Student: The target is a DUF1798 family protein from Bacillaceae: MDKSFILEQTKKLIEYNHRADEIFEQVKAEGKERDFYSEVKPFADDVHLLAREWAEAVKSWMKVESLSYLYPLQVDQAADNISNVAIQAFYPKTSLSRFKSHVQSVEFTLQNILREAERKLK

The starting design is a 67-residue minibinder: MELTESQREQAEEIVDELEDYLGDDAEQALEMAIQAVEDGESAEHFARAYAGEAGELTLKLVKVLQQ

Predicted structure:
């Protein structure tokens, strides 16, 4: 698996996670749902596709390299959580504390993988 | 690692609760928690990878395994 691709994917997912967090703050403040087909689905589909590809790439990488304090379940959890976050961000009724908790757990895993990729790709 | 009967009972209760949040993956979370303890990872560091209630339960789980 191309390690520079993993680095790029991880950075993009970090951007998506931050974007979802920003969207939620706006949506929560406005109190209005966004249009599913014009806003929610395009963003959620992009995030889901990248998260799926990323998770497979990282798990393949983990088969050939020992990554500190990282386990396959955590990769799958991050991919599932960011996919869900990308949808939930658009609904004002989403629990603030639960949403932030998911964003934070995703960030933690993505940053750990980013750090390992930066150390081991060079 | 070998678990005492007390550790096994406590871990099983926590895994049962974890099923509400992780579903079928709760047993895999136990296996990963055991590996994390063997690797010397702190309970707090391990638990940060899990959101909300799952994070609280995995924190408790690792602490039970470290007894």
């Amino acid at each position: 698996m191309d390690k520079s691709f993993i680095l790029e994917q991880t950075k993009k997912l970090i951007e998506y996670n931050h974007r979802a967090d920003e969207i939620f703050e706006q949506v929560k403040a406005e109190g209005k749902e966004r249009d599913f087909y014009s806003e929610v689905k395009p963003f959620a589909d992009d995030v889901h596709l990248l998260a799926r590809e990323w998770a497979e790439a990282v798990k393949s990488w983990m088969k050939v390299e020992s990554l500190s304090y990282l386990y396959p379940l955590q990769v799958d959890q991050a991919a599932d959580n960011i996919s869900n976050v990308a949808i939930q961000a658009f609904y004002p009724k989403t629990s603030l504390s639960r949403f932030k908790s998911h964003v934070q757990s995703v960030e933690f895993t993505l940053q750990n993988i980013l750090r390992e990729a930066e150390r081991k790709l060079k | 690692m070998e678990l005492t009967e007390s550790q096994r009972e406590q871990a099983e209760e926590i895994v049962d609760e974890l099923e509400d949040y992780l579903g079928d993956d709760a047993e895999q979370a136990l296996e990963m928690a055991i590996q994390a303890v063997e690797d010397g990872e702190s309970a707090e560091h391990f638990a940060r990878a899990y959101a909300g209630e799952a994070g609280e339960l995995t924190l408790k789980l690792v602490k039970v395994l470290q007894q």

Where do they meet?

Tutor: On a mostly helical surface of the target. The binder's second helix lies against target Y71, P72 and L73, while its third helix and the adjoining loops reach target Y69, Q74, Q77, S101, H102 and F108. All structures and outcomes here are computed predictions, with no confirmation by experiment.

Student: Binder Y50, in the loop after helix 3, rests against target L73, Q74 and Q77. What does Y50I do?

Tutor: Predicted binding is greatly reduced, and the mutant cannot be placed reliably on the target. A short, branched side chain probably cannot cover the surface that the ring does.

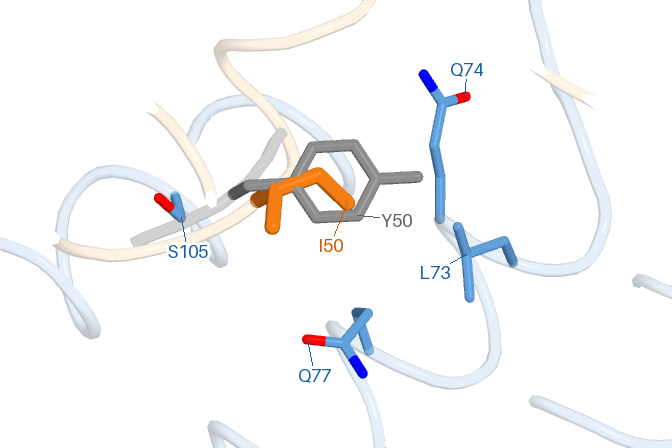
Y50I near target L73, Q74 and Q77, with the old side chain gray, the new one orange and target residues blue. These views use one predicted model apiece and draw its polar contacts as dashes; the description keeps to bonds found in a majority of the models.

Student: And R48F? Binder R48, in helix 3, lies against target F108.

Tutor: It is predicted to weaken binding sharply, leaving no dependable pose. Pairing aromatic rings sounds attractive, but this position may need arginine's flexibility or charge.

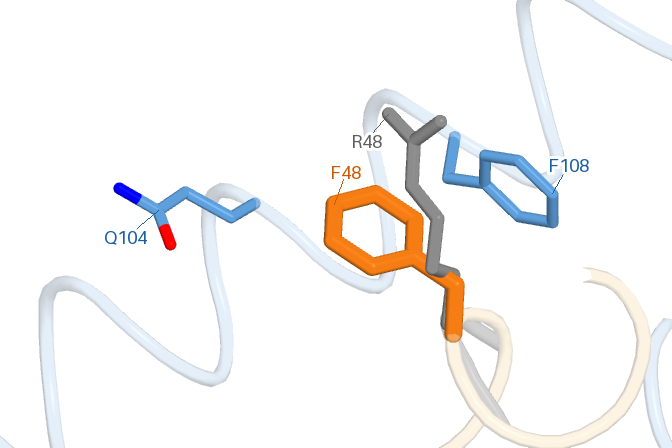
R48F with target Q104 and F108.

Student: The backbone of binder loop residue G52 hydrogen-bonds to target S101. What about G52F?

Tutor: The mutant is predicted to bind far worse, and its placement is uncertain. There may be no room for a bulky ring so near the target helix.

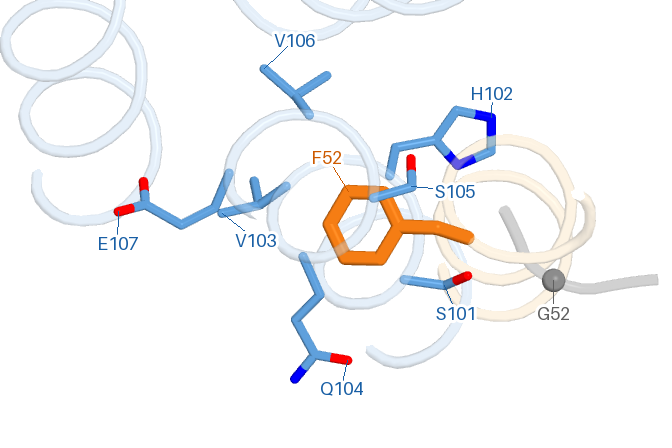
G52F overlaid on the earlier pose, near target S101, H102 and S105.

Student: What if binder Y50, against target L73, Q74 and Q77, is changed by Y50F?

Tutor: Predicted binding is improved, making this the running best. F50 still touches target L73 and Q77. Together with Y50I, this suggests that the ring is useful, while the hydroxyl may be costly to bury.

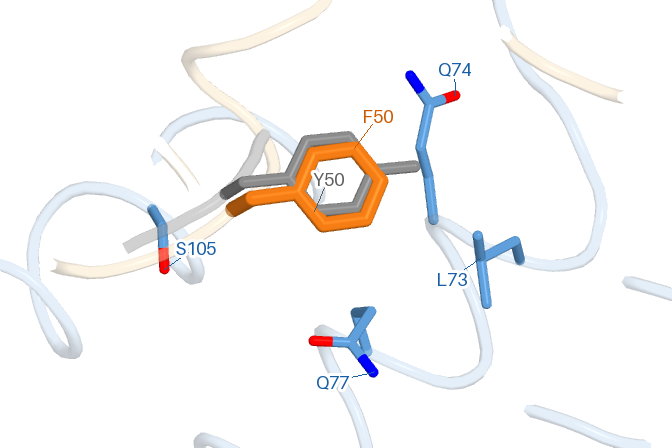
Y50F with target L73, Q74 and Q77.

Student: In that design, binder loop residue A51 touches target H102. How does A51E fare?

Tutor: It is expected to reduce affinity greatly, and no trustworthy complex emerges. Glutamate may be too long for the space, or its charge too hard to strip of water.

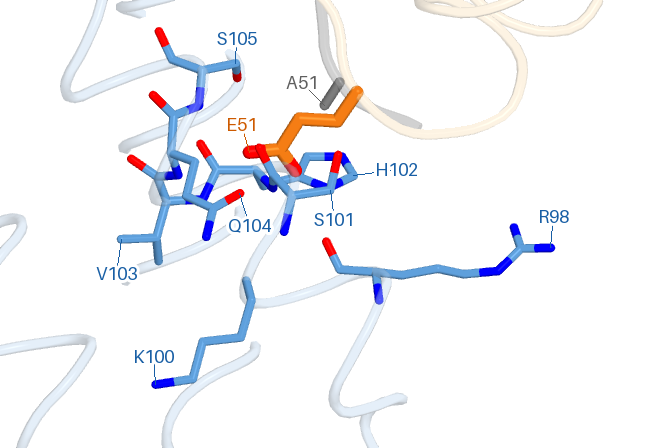
A51E overlaid on the earlier pose, near target R98, S101 and H102.

Student: Binder D25, in helix 2, contacts target L73. What happens with D25N?

Tutor: Predicted binding is much reduced, with no clear pose. Asparagine keeps roughly the same shape, so the negative charge may matter, though contact with a leucine doesn't explain why.

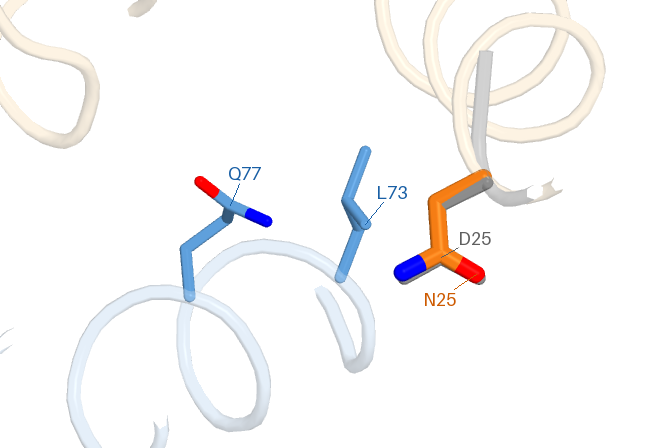
D25N overlaid on the earlier pose, near target L73 and Q77.

Student: What about Q35E/F50Y? Binder Q35, in helix 2, leans on target Y71, and F50 on target L73 and Q77.

Tutor: The pair is predicted to bind far worse than the running best and has no reliable placement. It restores the less favored hydroxyl and puts a charge beside target Y71, so both mutations may contribute.

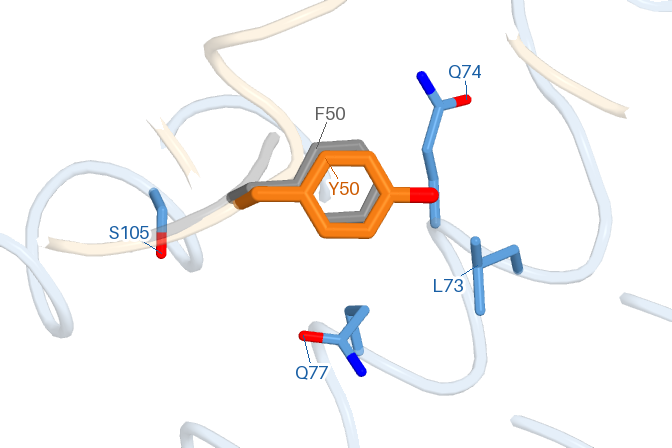
F50Y overlaid on the earlier pose, near target L73, Q74 and Q77.

Student: And Q35V/A51Q, at binder positions touching target Y71 and H102, respectively?

Tutor: Expected affinity falls steeply, and the binder's position is unresolved. Glutamine might crowd position 51, as suspected for glutamate, but valine's effect cannot be separated from it.

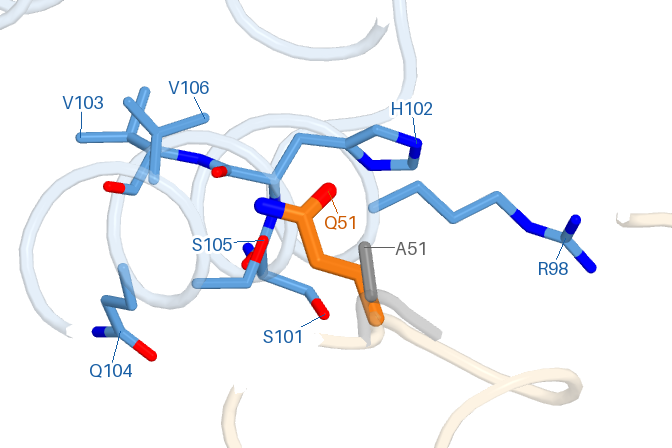
A51Q overlaid on the earlier pose, near target S101, H102 and S105.

Student: Binder E41, in the loop between helices 2 and 3, sits against target Y69. What does E41A do?

Tutor: It is predicted to strengthen binding greatly, and joins Y50F in the running best. A41 still touches target Y69, and binder F46 gains a backbone hydrogen bond to target Q74. Removing a long, charged side chain may let the binder settle more snugly.

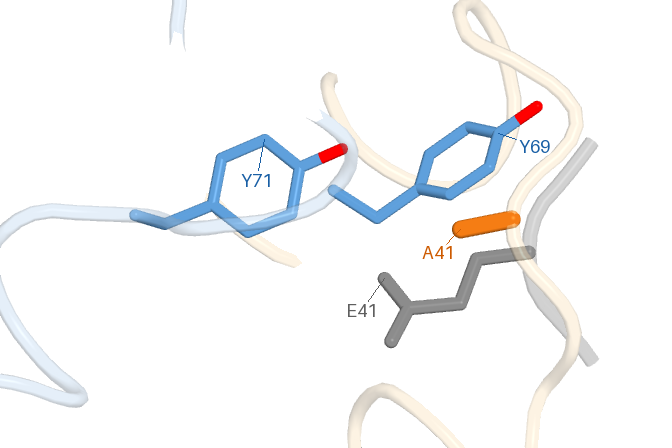
E41A with target Y69 and Y71.

Student: How about A51S/G52N? Binder A51 meets target H102, and the G52 backbone bonds to target S101.

Tutor: This mutant is predicted to bind better, so both mutations are carried forward. S51 touches target S101 and H102 and hydrogen-bonds to the histidine. N52 keeps the backbone bond to S101, lies against target R98 and hydrogen-bonds to its backbone. Compact polar groups seem to suit this polar patch, though neither mutation can be credited alone.

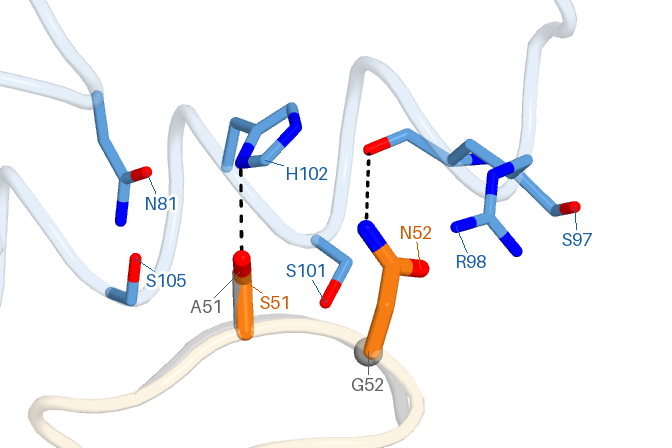
A51S/G52N with target R98, S101 and H102.

Student: What does D25K do to the binder aspartate beside target L73?

Tutor: It is predicted to weaken binding severely, with no credible pose. Both replacements tried here remove the negative charge, which supports a role for it without revealing a partner.

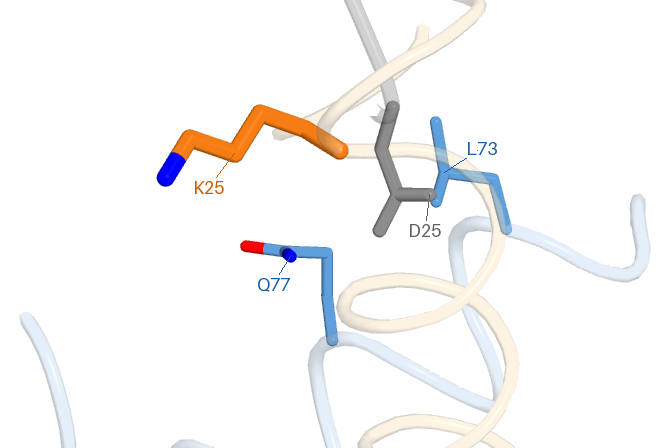
D25K overlaid on the earlier pose, near target L73 and Q77.

Student: And L22Y/E53D? Binder L22, in helix 1, grazes target Q77, while E53, in helix 4, forms a salt bridge with target R98.

Tutor: Predicted binding is greatly reduced, and the arrangement of the complex is uncertain. Aspartate may be too short for the salt bridge, or tyrosine too bulky; the pair doesn't tell us which.

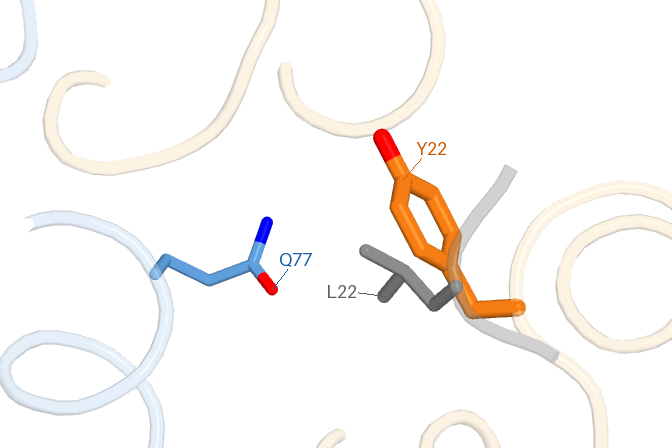
L22Y with target Q77.

Student: Binder H45, in helix 3, contacts target Y69 and F108. What comes of H45F?

Tutor: Predicted binding is essentially unchanged, so H45 stays. F45 keeps both contacts and also reaches target N112. Either ring seems to fit, and an extra contact need not bring a gain.

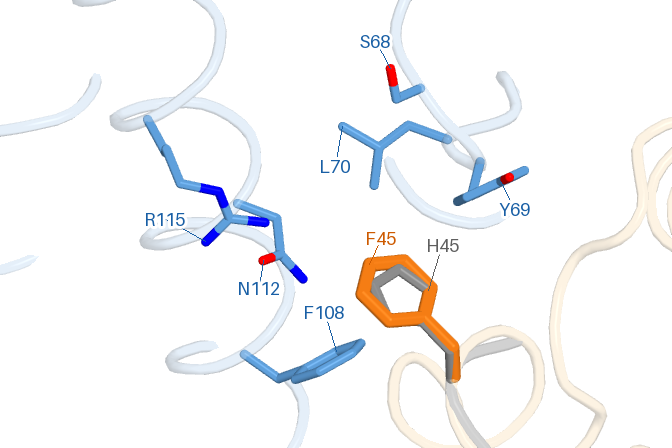
H45F with target Y69, F108 and N112.

Student: What about D39N/N52T? Binder D39, in helix 2, touches target Y69 and hydrogen-bonds to Y71, while binder N52 bonds to target R98 and S101.

Tutor: The pair is expected to reduce affinity sharply. N39 only brushes the two tyrosines. T52 keeps the R98 contact and the S101 bond but loses the hydrogen bond to the R98 backbone. Binder Q35 also leaves target Y71, although binder A49 gains contact with target F108. The lost hydrogen bonds are a plausible cause, but neither mutation is isolated.

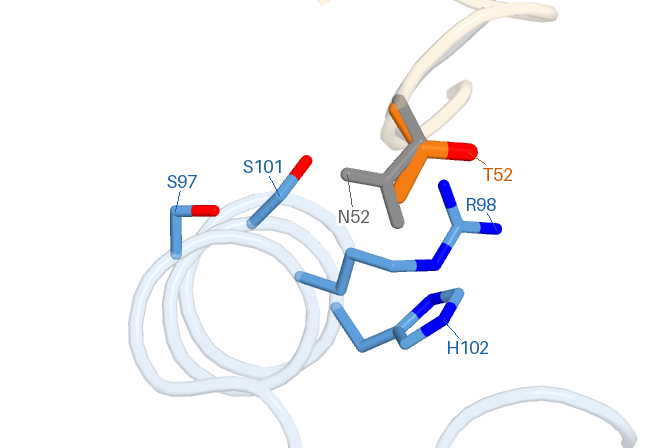
N52T with target R98 and S101.

Student: Binder M32, in helix 2, lies across target Y71, P72 and L73. How does M32E fare?

Tutor: It is expected to enhance affinity and enters the running best. E32 keeps those contacts and adds a hydrogen bond to the backbone of target L73, while binder F46 now rests against target Q74. Glutamate's carbon stem probably preserves the packing while its tip accepts a bond from a backbone NH.

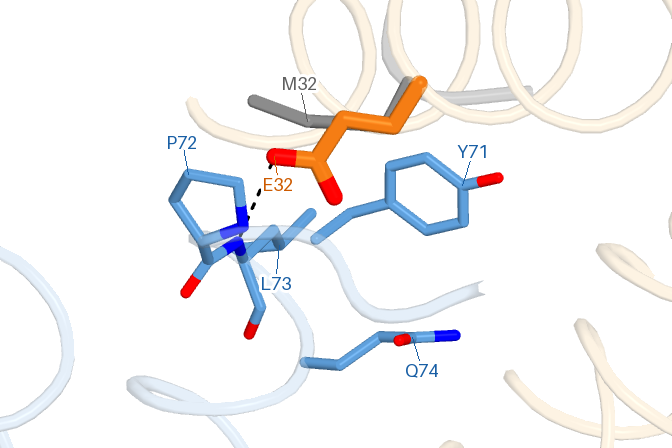
M32E with target Y71, P72 and L73.

Student: And E32S, replacing the glutamate that spans target Y71 to L73 and bonds to the backbone there?

Tutor: That mutant is predicted to bind far worse. S32 touches only target L73, with no hydrogen bond. Binder Q28 loses target L73, and binder N52 loses its bond to target R98. Binder L22 now meets target Q77, and binder D25 sits near the like charges of target D76 and D80. Serine is probably too short to anchor the helix, letting the interface shift.

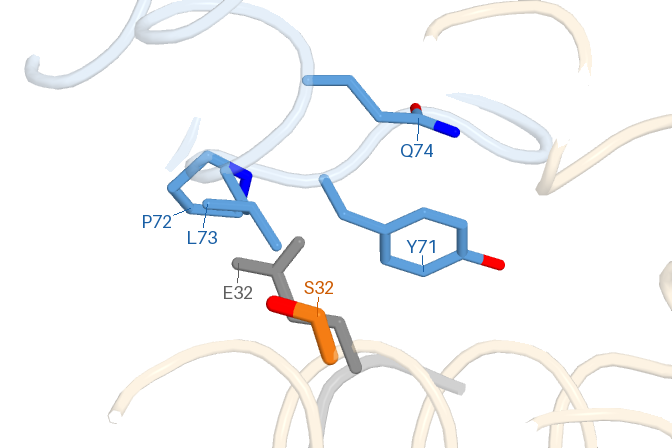
E32S with target Y71, P72 and L73.

Student: Which design is best overall?

Tutor: The one carrying M32E/E41A/Y50F/A51S/G52N. It is predicted to bind far better than the start, and its interface is modelled with confidence: MELTESQREQAEEIVDELEDYLGDDAEQALEEAIQAVEDGASAEHFARAFSNEAGELTLKLVKVLQQ

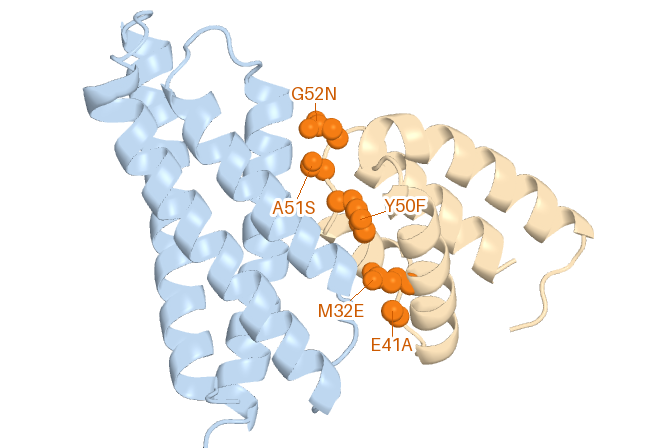
The final complex, with the target pale blue, the binder pale orange and side chains that differ from the start as orange spheres.

Student: So what does this target want from a binder?

Tutor: Around target Y69 to Q77, the predictions favor close packing backed by hydrogen bonds. On the binder, that means glutamate at 32 to reach the target backbone, a small alanine at 41 and phenylalanine at 50, with Q35 and D39 retained against target Y71.

Along target R98 to F108, they favor the compact polar pair of serine and asparagine at binder 51 and 52, arginine at 48, and either histidine or phenylalanine at 45. Binder E53 supplies a salt bridge, though its worth is never tested alone, and aspartate is preferred at 25 for reasons the contacts leave open.

They argue against isoleucine or tyrosine at 50, long side chains at 51, phenylalanine at 48 or 52, shortening 32 to serine, and removing the negative charge at 25.